The starting design is a 70-residue minibinder of three helices, set against a death-on-curing family protein from Methanomicrobiaceae. It has no settled position on that target, so none of its contacts can be trusted. Every structure and binding verdict here comes from computation, and none has been checked by experiment.

Target sequence: MSTPEKLSPLARHIIFVQTQIIHRSDLPEDRGAAGIVRDYGVFGSIDFFLEYEAKFDTLADSVKRVAWILYAIAVRHPFQNGNKRTAFIVADAILREEWGFHIGASQSEKGNFLIEVADYQHDVDDVERWIWKYLEKN

Starting design: MSEHEEAYEEYQKARNEFKKEYSKAVKEGDKEEMKKALAKFYAKDYEIMKKYLGVDKEEYIRIFNRFVNR

In silico complex, binder last:
Amino acid sequence: MSTPEKLSPLARHIIFVQTQIIHRSDLPEDRGAAGIVRDYGVFGSIDFFLEYEAKFDTLADSVKRVAWILYAIAVRHPFQNGNKRTAFIVADAILREEWGFHIGASQSEKGNFLIEVADYQHDVDDVERWIWKYLEKN
Amino acid sequence: MSEHEEAYEEYQKARNEFKKEYSKAVKEGDKEEMKKALAKFYAKDYEIMKKYLGVDKEEYIRIFNRFVNR
């Protein structure tokens, strides 16, 4: 069983991002949701995938890794709230921090796609293709 | 198909070839073939970034070294 002290650095980063999103939010539905994780198992599955399926430090594997992170958070809803926002922001932040790239989709393009992912309209390969479609150098 | 969709397709093909070569080398314990497979994959990664994202070789090496050393 995963606990905060046994979470990977990536899982801690994801939770930190969610907490910041919720703390900065004025939305009534976000009140009290900072750091509230309903399913820690999602983080274990992310860690497993990254270790076994996309472990190399190439841009291409990095895109595959962030696609899986975005997909898993948006689809499996590990948090009480803020799952779609957290999914996108974490994926985008990793690309910015590690490669100097970002996902240059418009606000409406991001919102529509994340809603579709959360509604089970895309598999993880679709997410990977979508990220490649909008990938831009900073 | 956009340029970036083409990048995705080229990468998937290169990655599939890499996985076959690397898995075989690991199973055989052949460290030199592991290094060759990795070098080939990194060279293709650079070619894709150069072609589709305008990354030159000097920039790619700086980016790559930063990640490897983390």

Each design is made from the baseline, the best design so far, and compared with it. Mutated residues always belong to the binder.

Ala7, in the first helix, has no known partner on the target. Statement: Ala7Arg would impair recognition of the target. True?

Prediction: True, recognition would be impaired. The binder remains unplaced, so contacts cannot show why the long, charged side chain fares worse. The mutation is dropped.

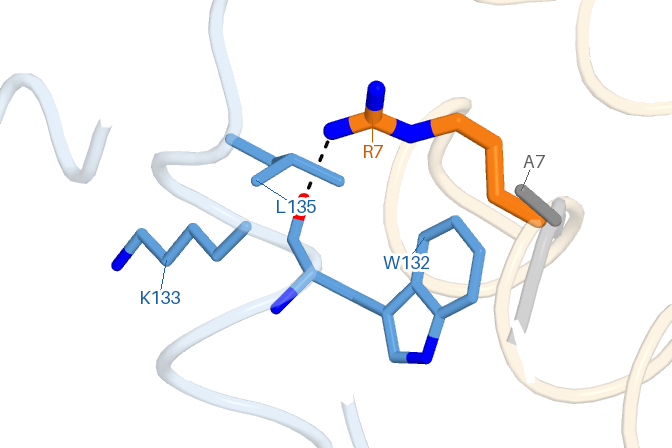
Ala7Arg near the target's Trp132, Lys133 and Leu135, with the old side chain in gray, the new one in orange and target residues in blue. Throughout, dashed lines are the polar contacts of just the one model drawn; some don't hold up in repeat predictions, and the text doesn't count them.

Asp45, in the second helix, also lacks dependable contacts. Is the Asp45Tyr variant a stronger binder?

Prediction: No, it's a weaker binder. Trading a small acid for a large aromatic ring leaves the position on the target just as uncertain, and Asp45 stays.

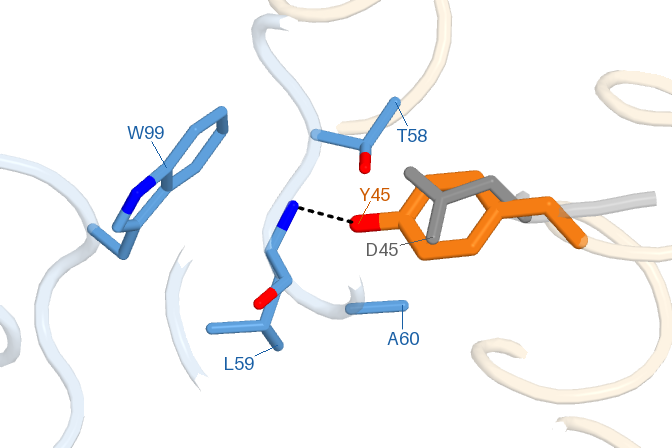
Asp45Tyr with the target's Thr58, Leu59, Ala60 and Trp99.

At that same position, would the binder bind better or worse after Asp45Pro?

Prediction: Worse, apparently, and still without a reliable placement. Proline tends to disrupt helices, but since tyrosine also fails, losing the aspartate may itself be costly. The baseline stands.

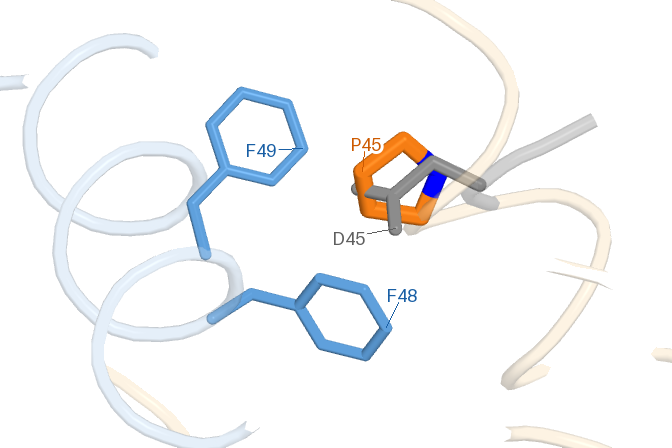
Asp45Pro with the target's Phe48 and Phe49, the old binder superimposed on the new pose.

Met49 lies a turn further along, with no established contacts. Statement: Met49His would impair recognition of the target. True?

Prediction: True, recognition would suffer. A polar ring replaces a flexible hydrophobic chain, but there is no trustworthy interface to explain the loss. Met49 is retained.

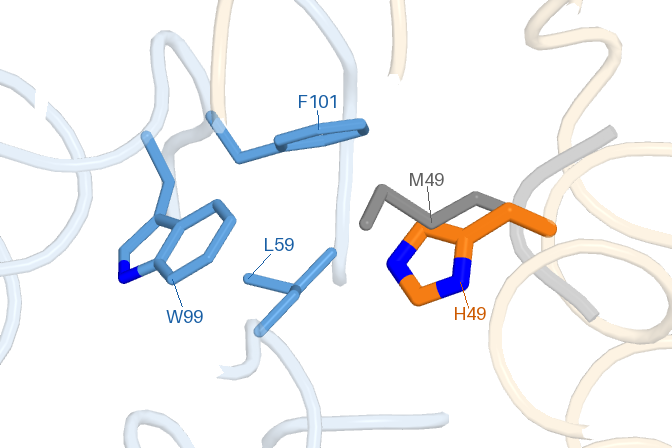
Met49His beside the target's Leu59, Trp99 and Phe101.

One design combines His4Tyr and Gln12Asp in the first helix with Phe67His and Val68Lys in the third, all at positions without known partners. Is this variant a stronger binder?

Prediction: No, it binds about as well. Its placement stays unresolved, and the mutations could be individually neutral or could cancel out. The set is not adopted.

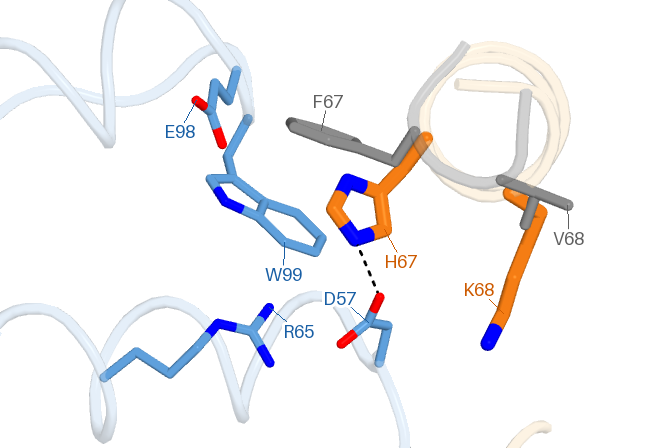
Phe67His and Val68Lys with the target's Asp57, Arg65, Glu98 and Trp99.

Tyr22 in the first helix, Asp45 and Leu53 in the second, and the terminal Arg70 have no firm contacts. Would the binder bind better or worse after Tyr22Phe, Asp45Asn, Leu53Met and Arg70Met together?

Prediction: Worse, with no clear way of docking. Asp45 is again among the residues lost, but no single mutation can be blamed. All are discarded.

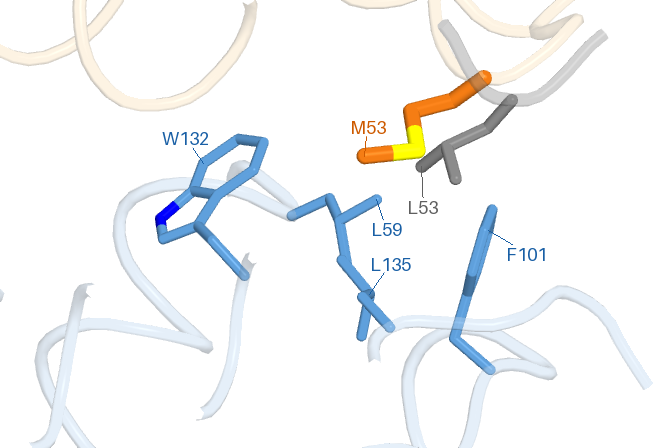
Leu53Met among the target's Leu59, Phe101, Trp132 and Leu135.

Leu53 ends the second helix, its partners undetermined. Statement: Leu53Asn alone would impair recognition of the target. True?

Prediction: True, recognition would weaken. Asparagine is similar in size but polar, so leucine's hydrophobic character may matter, although this design offers no reliable contacts to confirm that. Leu53 stays.

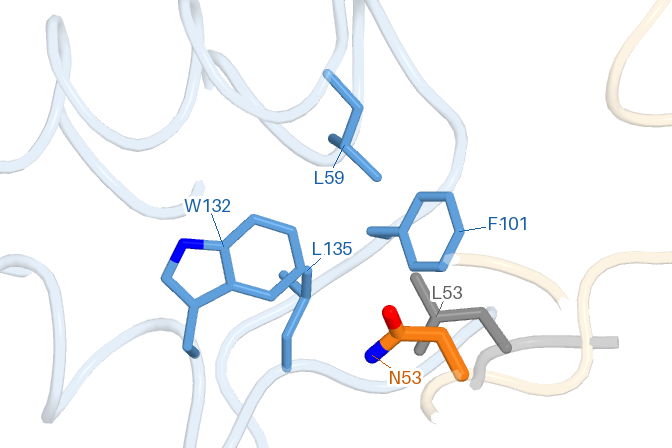
Leu53Asn with the target's Leu59, Phe101, Trp132 and Leu135.

Glu9Asp in the first helix, Leu38Met and Asp45Pro in the second, and Arg70Lys at the tail all alter residues with no defined target contacts. Is the combined variant a stronger binder?

Prediction: No, it's weaker, and it too fails to settle. Asp45Pro is unfavorable alone and could account for the result, leaving the conservative swaps unjudged. None is kept.

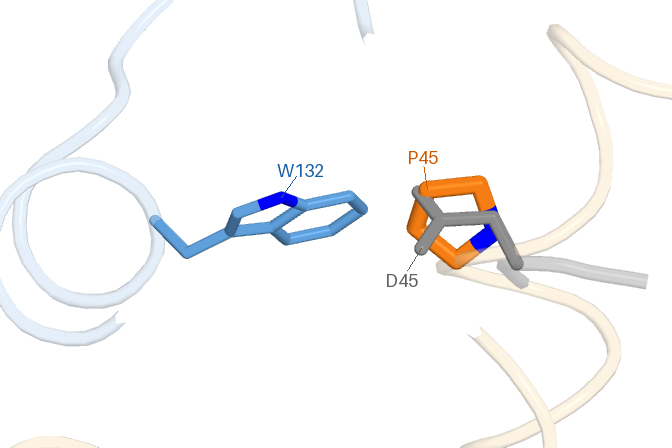
Asp45Pro and the target's Trp132, with the old binder overlaid on the new pose.

Arg15 sits midway along the first helix, with no assignable partner. Would the binder bind better or worse after Arg15His?

Prediction: Worse. Histidine is shorter and mostly uncharged, so reach or charge may count here, but the docking is too uncertain to say. The starting design remains the baseline.

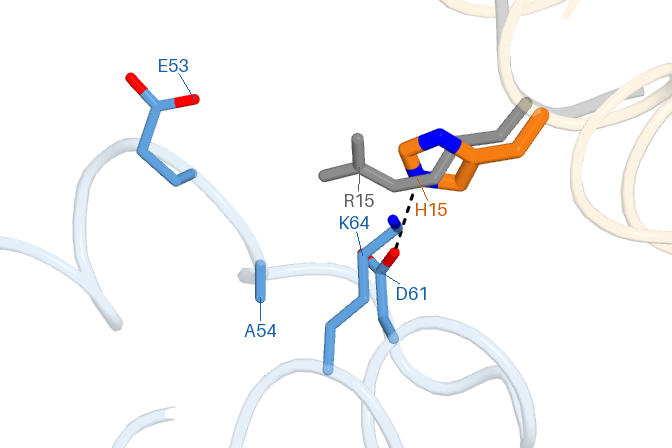
Arg15His near the target's Glu53, Ala54, Asp61 and Lys64.

Val68 is near the end of the third helix, also without known contacts. Statement: Val68Lys alone would impair recognition of the target. True?

Prediction: Not true; recognition would improve. The binder now takes a definite position, yet Lys68 makes no lasting contact with the target, so the benefit seems indirect. Lysine suits an exposed helix better than valine does, which may help. The earlier combination containing it perhaps masked the gain. This design becomes the baseline.

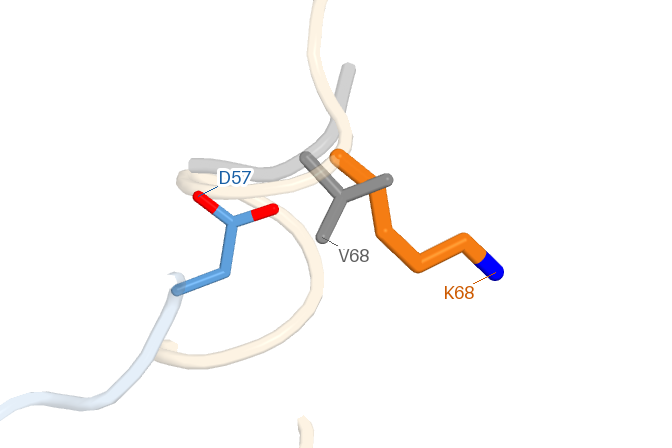
Val68Lys with the target's Asp57.

In this baseline, Met49 rests against the target's Leu59 and Phe101. Is the Met49Gln variant a stronger binder?

Prediction: No, it binds about as well. Gln49 keeps Leu59 and exchanges Phe101 for Trp99. Elsewhere, the binder's Asp45 loses its hydrogen bond to the backbone of the target's Ala60, while Leu53 and Val55 come away from the target's Leu135 and Phe101, respectively. The contacts do not explain why these losses go unpunished. Met49 stays.

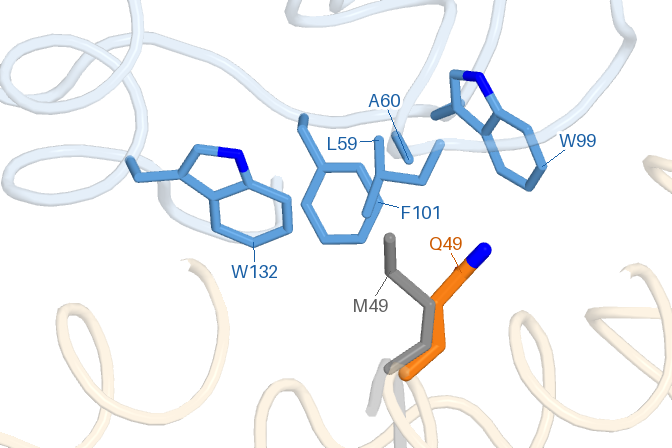
Met49Gln with the target's Leu59, Ala60, Trp99, Phe101 and Trp132.

His4, early in the first helix, lies against the target's Trp132 and Lys133 and hydrogen-bonds to their backbone. Would the binder bind better or worse after His4Lys?

Prediction: Much better. Lys4 still leans on Lys133 but bonds to the backbone of the target's Leu135. The binder's Glu5 now meets Lys133 too, and its Tyr8 touches and hydrogen-bonds to the target's Asp125. The longer, flexible side chain probably reaches a new backbone anchor and lets the helix seat more favorably. Lys4 joins the baseline.

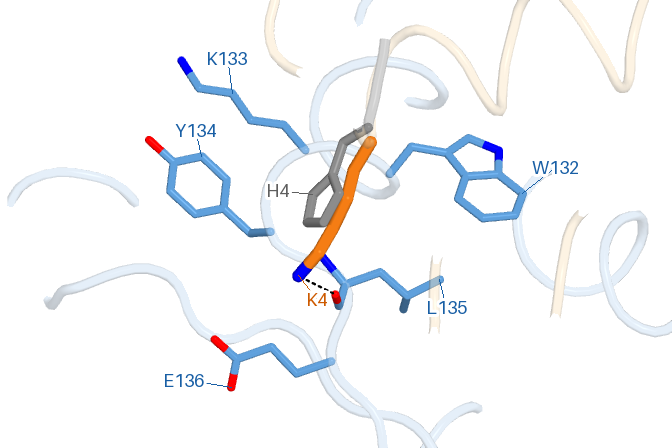
His4Lys alongside the target's Trp132, Lys133, Tyr134, Leu135 and Glu136.

Tyr11, in the same helix, hydrogen-bonds to the target's Thr58 and Asp61 and presses against Ala60 and Asp61. Statement: Tyr11Ala would impair recognition of the target. True?

Prediction: Not true; recognition would improve. Ala11 fits against Ala60 and Trp132. The binder's Arg15 gains contact with Ala60, and its Tyr22 and Leu38 reach the target's Phe56, although the recent Glu5 and Tyr8 gains disappear. The bulky ring may have been propping the helices away from the surface, at a cost greater than its hydrogen bonds repay. Ala11 is carried forward.

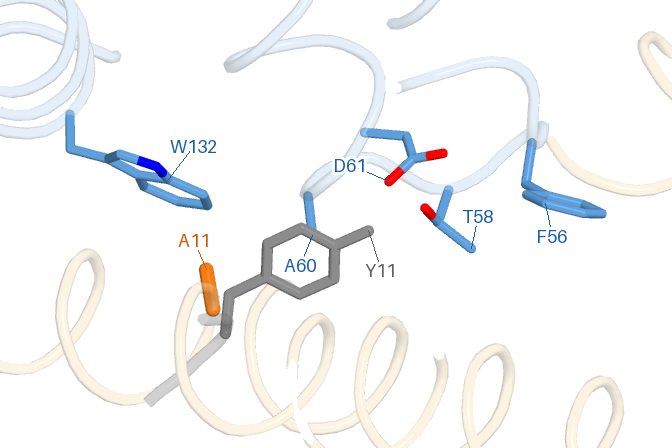
Tyr11Ala with the target's Phe56, Thr58, Ala60, Asp61 and Trp132.

Lys4 holds the target's Lys133 and Leu135 backbone, Phe18 touches its Phe56, Tyr42 its Thr58, and Leu53 its Phe101, Leu135 and Glu136. Is a variant with Lys4Ser, Phe18Trp, Tyr42Gln and Leu53Thr a stronger binder?

Prediction: No, it's far weaker, and the binder no longer finds a dependable position. Serine lacks lysine's reach, tryptophan adds bulk, and glutamine and threonine offer less hydrophobic surface. Any of these could contribute, and the whole set is dropped.

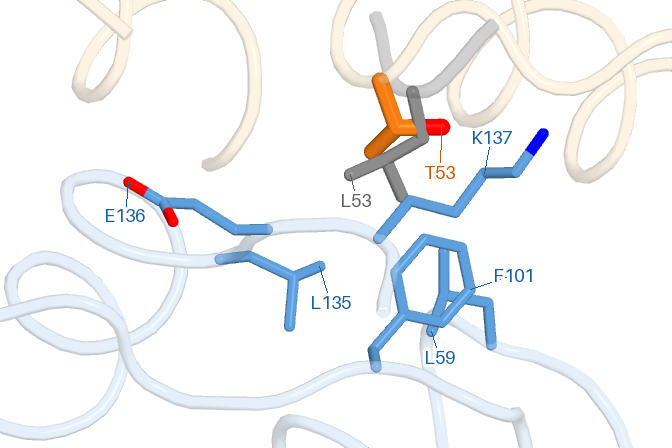
Leu53Thr with the target's Leu59, Phe101, Leu135, Glu136 and Lys137.

Ser23, late in the first helix, makes no persistent contact with the target. Would the binder bind better or worse after Ser23Asn?

Prediction: Neither, it should be similar. Asn23 also stays clear of the target, so this polar swap probably has little to affect. The baseline keeps Ser23.

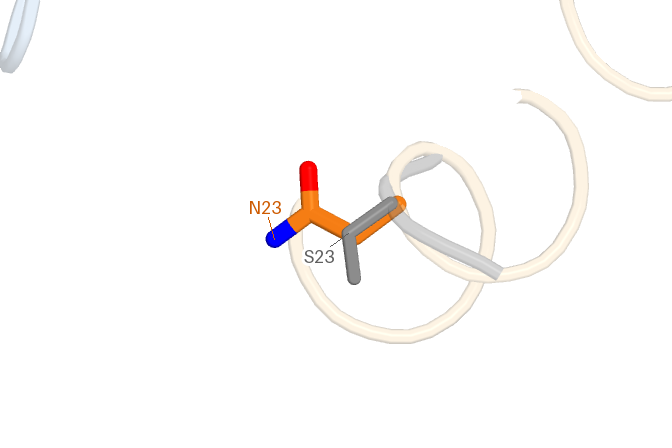
Ser23Asn, with no target residue near enough to draw.

Gln12 only grazes the target's Lys64 and Glu128, and Leu38 rests on its Phe56. Met49 contacts its Leu59, Trp99 and Phe101, while Phe67 meets its Asp57, Glu98 and Trp99. Statement: Gln12Lys, Leu38Lys, Met49Ala and Phe67Leu together would impair recognition of the target. True?

Prediction: Not true; recognition would improve. Lys12 has no regular partner and Ala49 just brushes Leu59, while Lys38 and Leu67 keep their predecessors' partners. The binder's Tyr42 now touches the target's Asp57 and hydrogen-bonds to its backbone, and the binder's Tyr60 settles against Trp99. Smaller side chains at 49 and 67 may make room for this, but no mutation can be credited alone. All four enter the baseline.

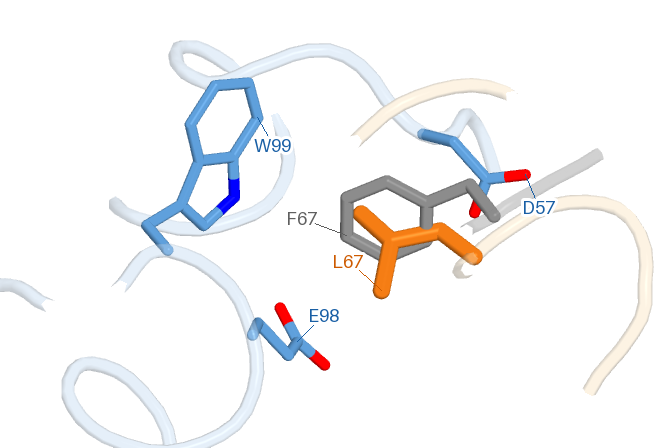
Phe67Leu against the target's Asp57, Glu98 and Trp99.

Arg66, in the third helix, hydrogen-bonds to the backbone of the target's Glu97 and Glu98. Is the Arg66Met variant a stronger binder?

Prediction: No, it binds about as well. Met66 gives up the hydrogen bonds and lies against Glu98 instead. Either that packing compensates or the bonds contribute little. Arg66 stays.

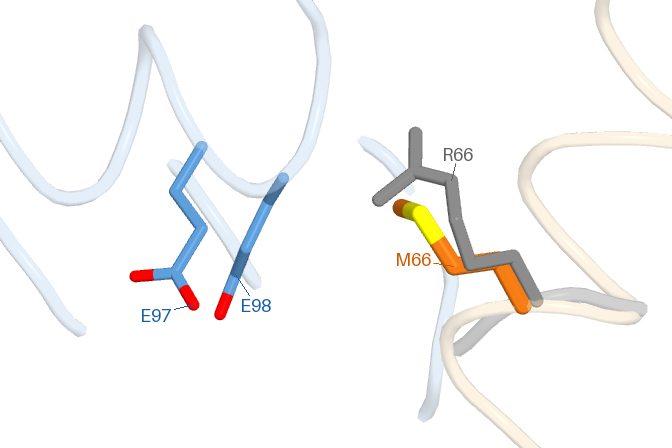
Arg66Met beside the target's Glu97 and Glu98.

The best design overall carries His4Lys, Tyr11Ala, Gln12Lys, Leu38Lys, Met49Ala, Phe67Leu and Val68Lys. It is predicted to bind far better than the starting design, through a confidently modelled interface.

Final design: MSEKEEAYEEAKKARNEFKKEYSKAVKEGDKEEMKKAKAKFYAKDYEIAKKYLGVDKEEYIRIFNRLKNR

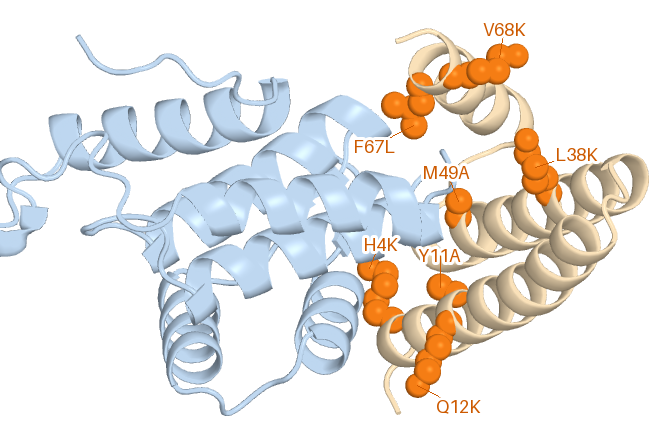
The whole final complex, with the target in pale blue, the binder in pale orange and side chains that differ from the start as orange spheres.

What does this target want from a binder? The predictions favor close packing around its exposed aromatic residues. The binder's Ala7, Tyr8, Ala11 and Ile48 cover the target's Trp132, with alanine preferred to arginine at 7 and to tyrosine at 11. Phe18, Tyr22 and Lys38 gather around the target's Phe56; Tyr60, Ile63 and Leu67 meet its Trp99; and Leu53 and Val55 cover its Phe101.

They also favor side chains that can bond to the target's backbone: a long lysine at 4 for Leu135, aspartate at 45 for Leu59 and Ala60, and tyrosine at 42 for Asp57. Salt bridges complete the modelled interface, pairing the binder's Arg15, Lys19 and Glu59 with the target's Asp61, Glu53 and Lys137, respectively, and its Arg70 with Asp57 and Glu98. Lysine is favored at 68 even without a steady contact, while 23, 49 and 66 tolerate some change.

The predictions weigh against bulk at 7 and 11, histidine at 15 or 49, replacing Asp45, and polar residues at 53. Apart from position 11, these warnings rest on designs with no reliable placement, so their structural reasons remain tentative.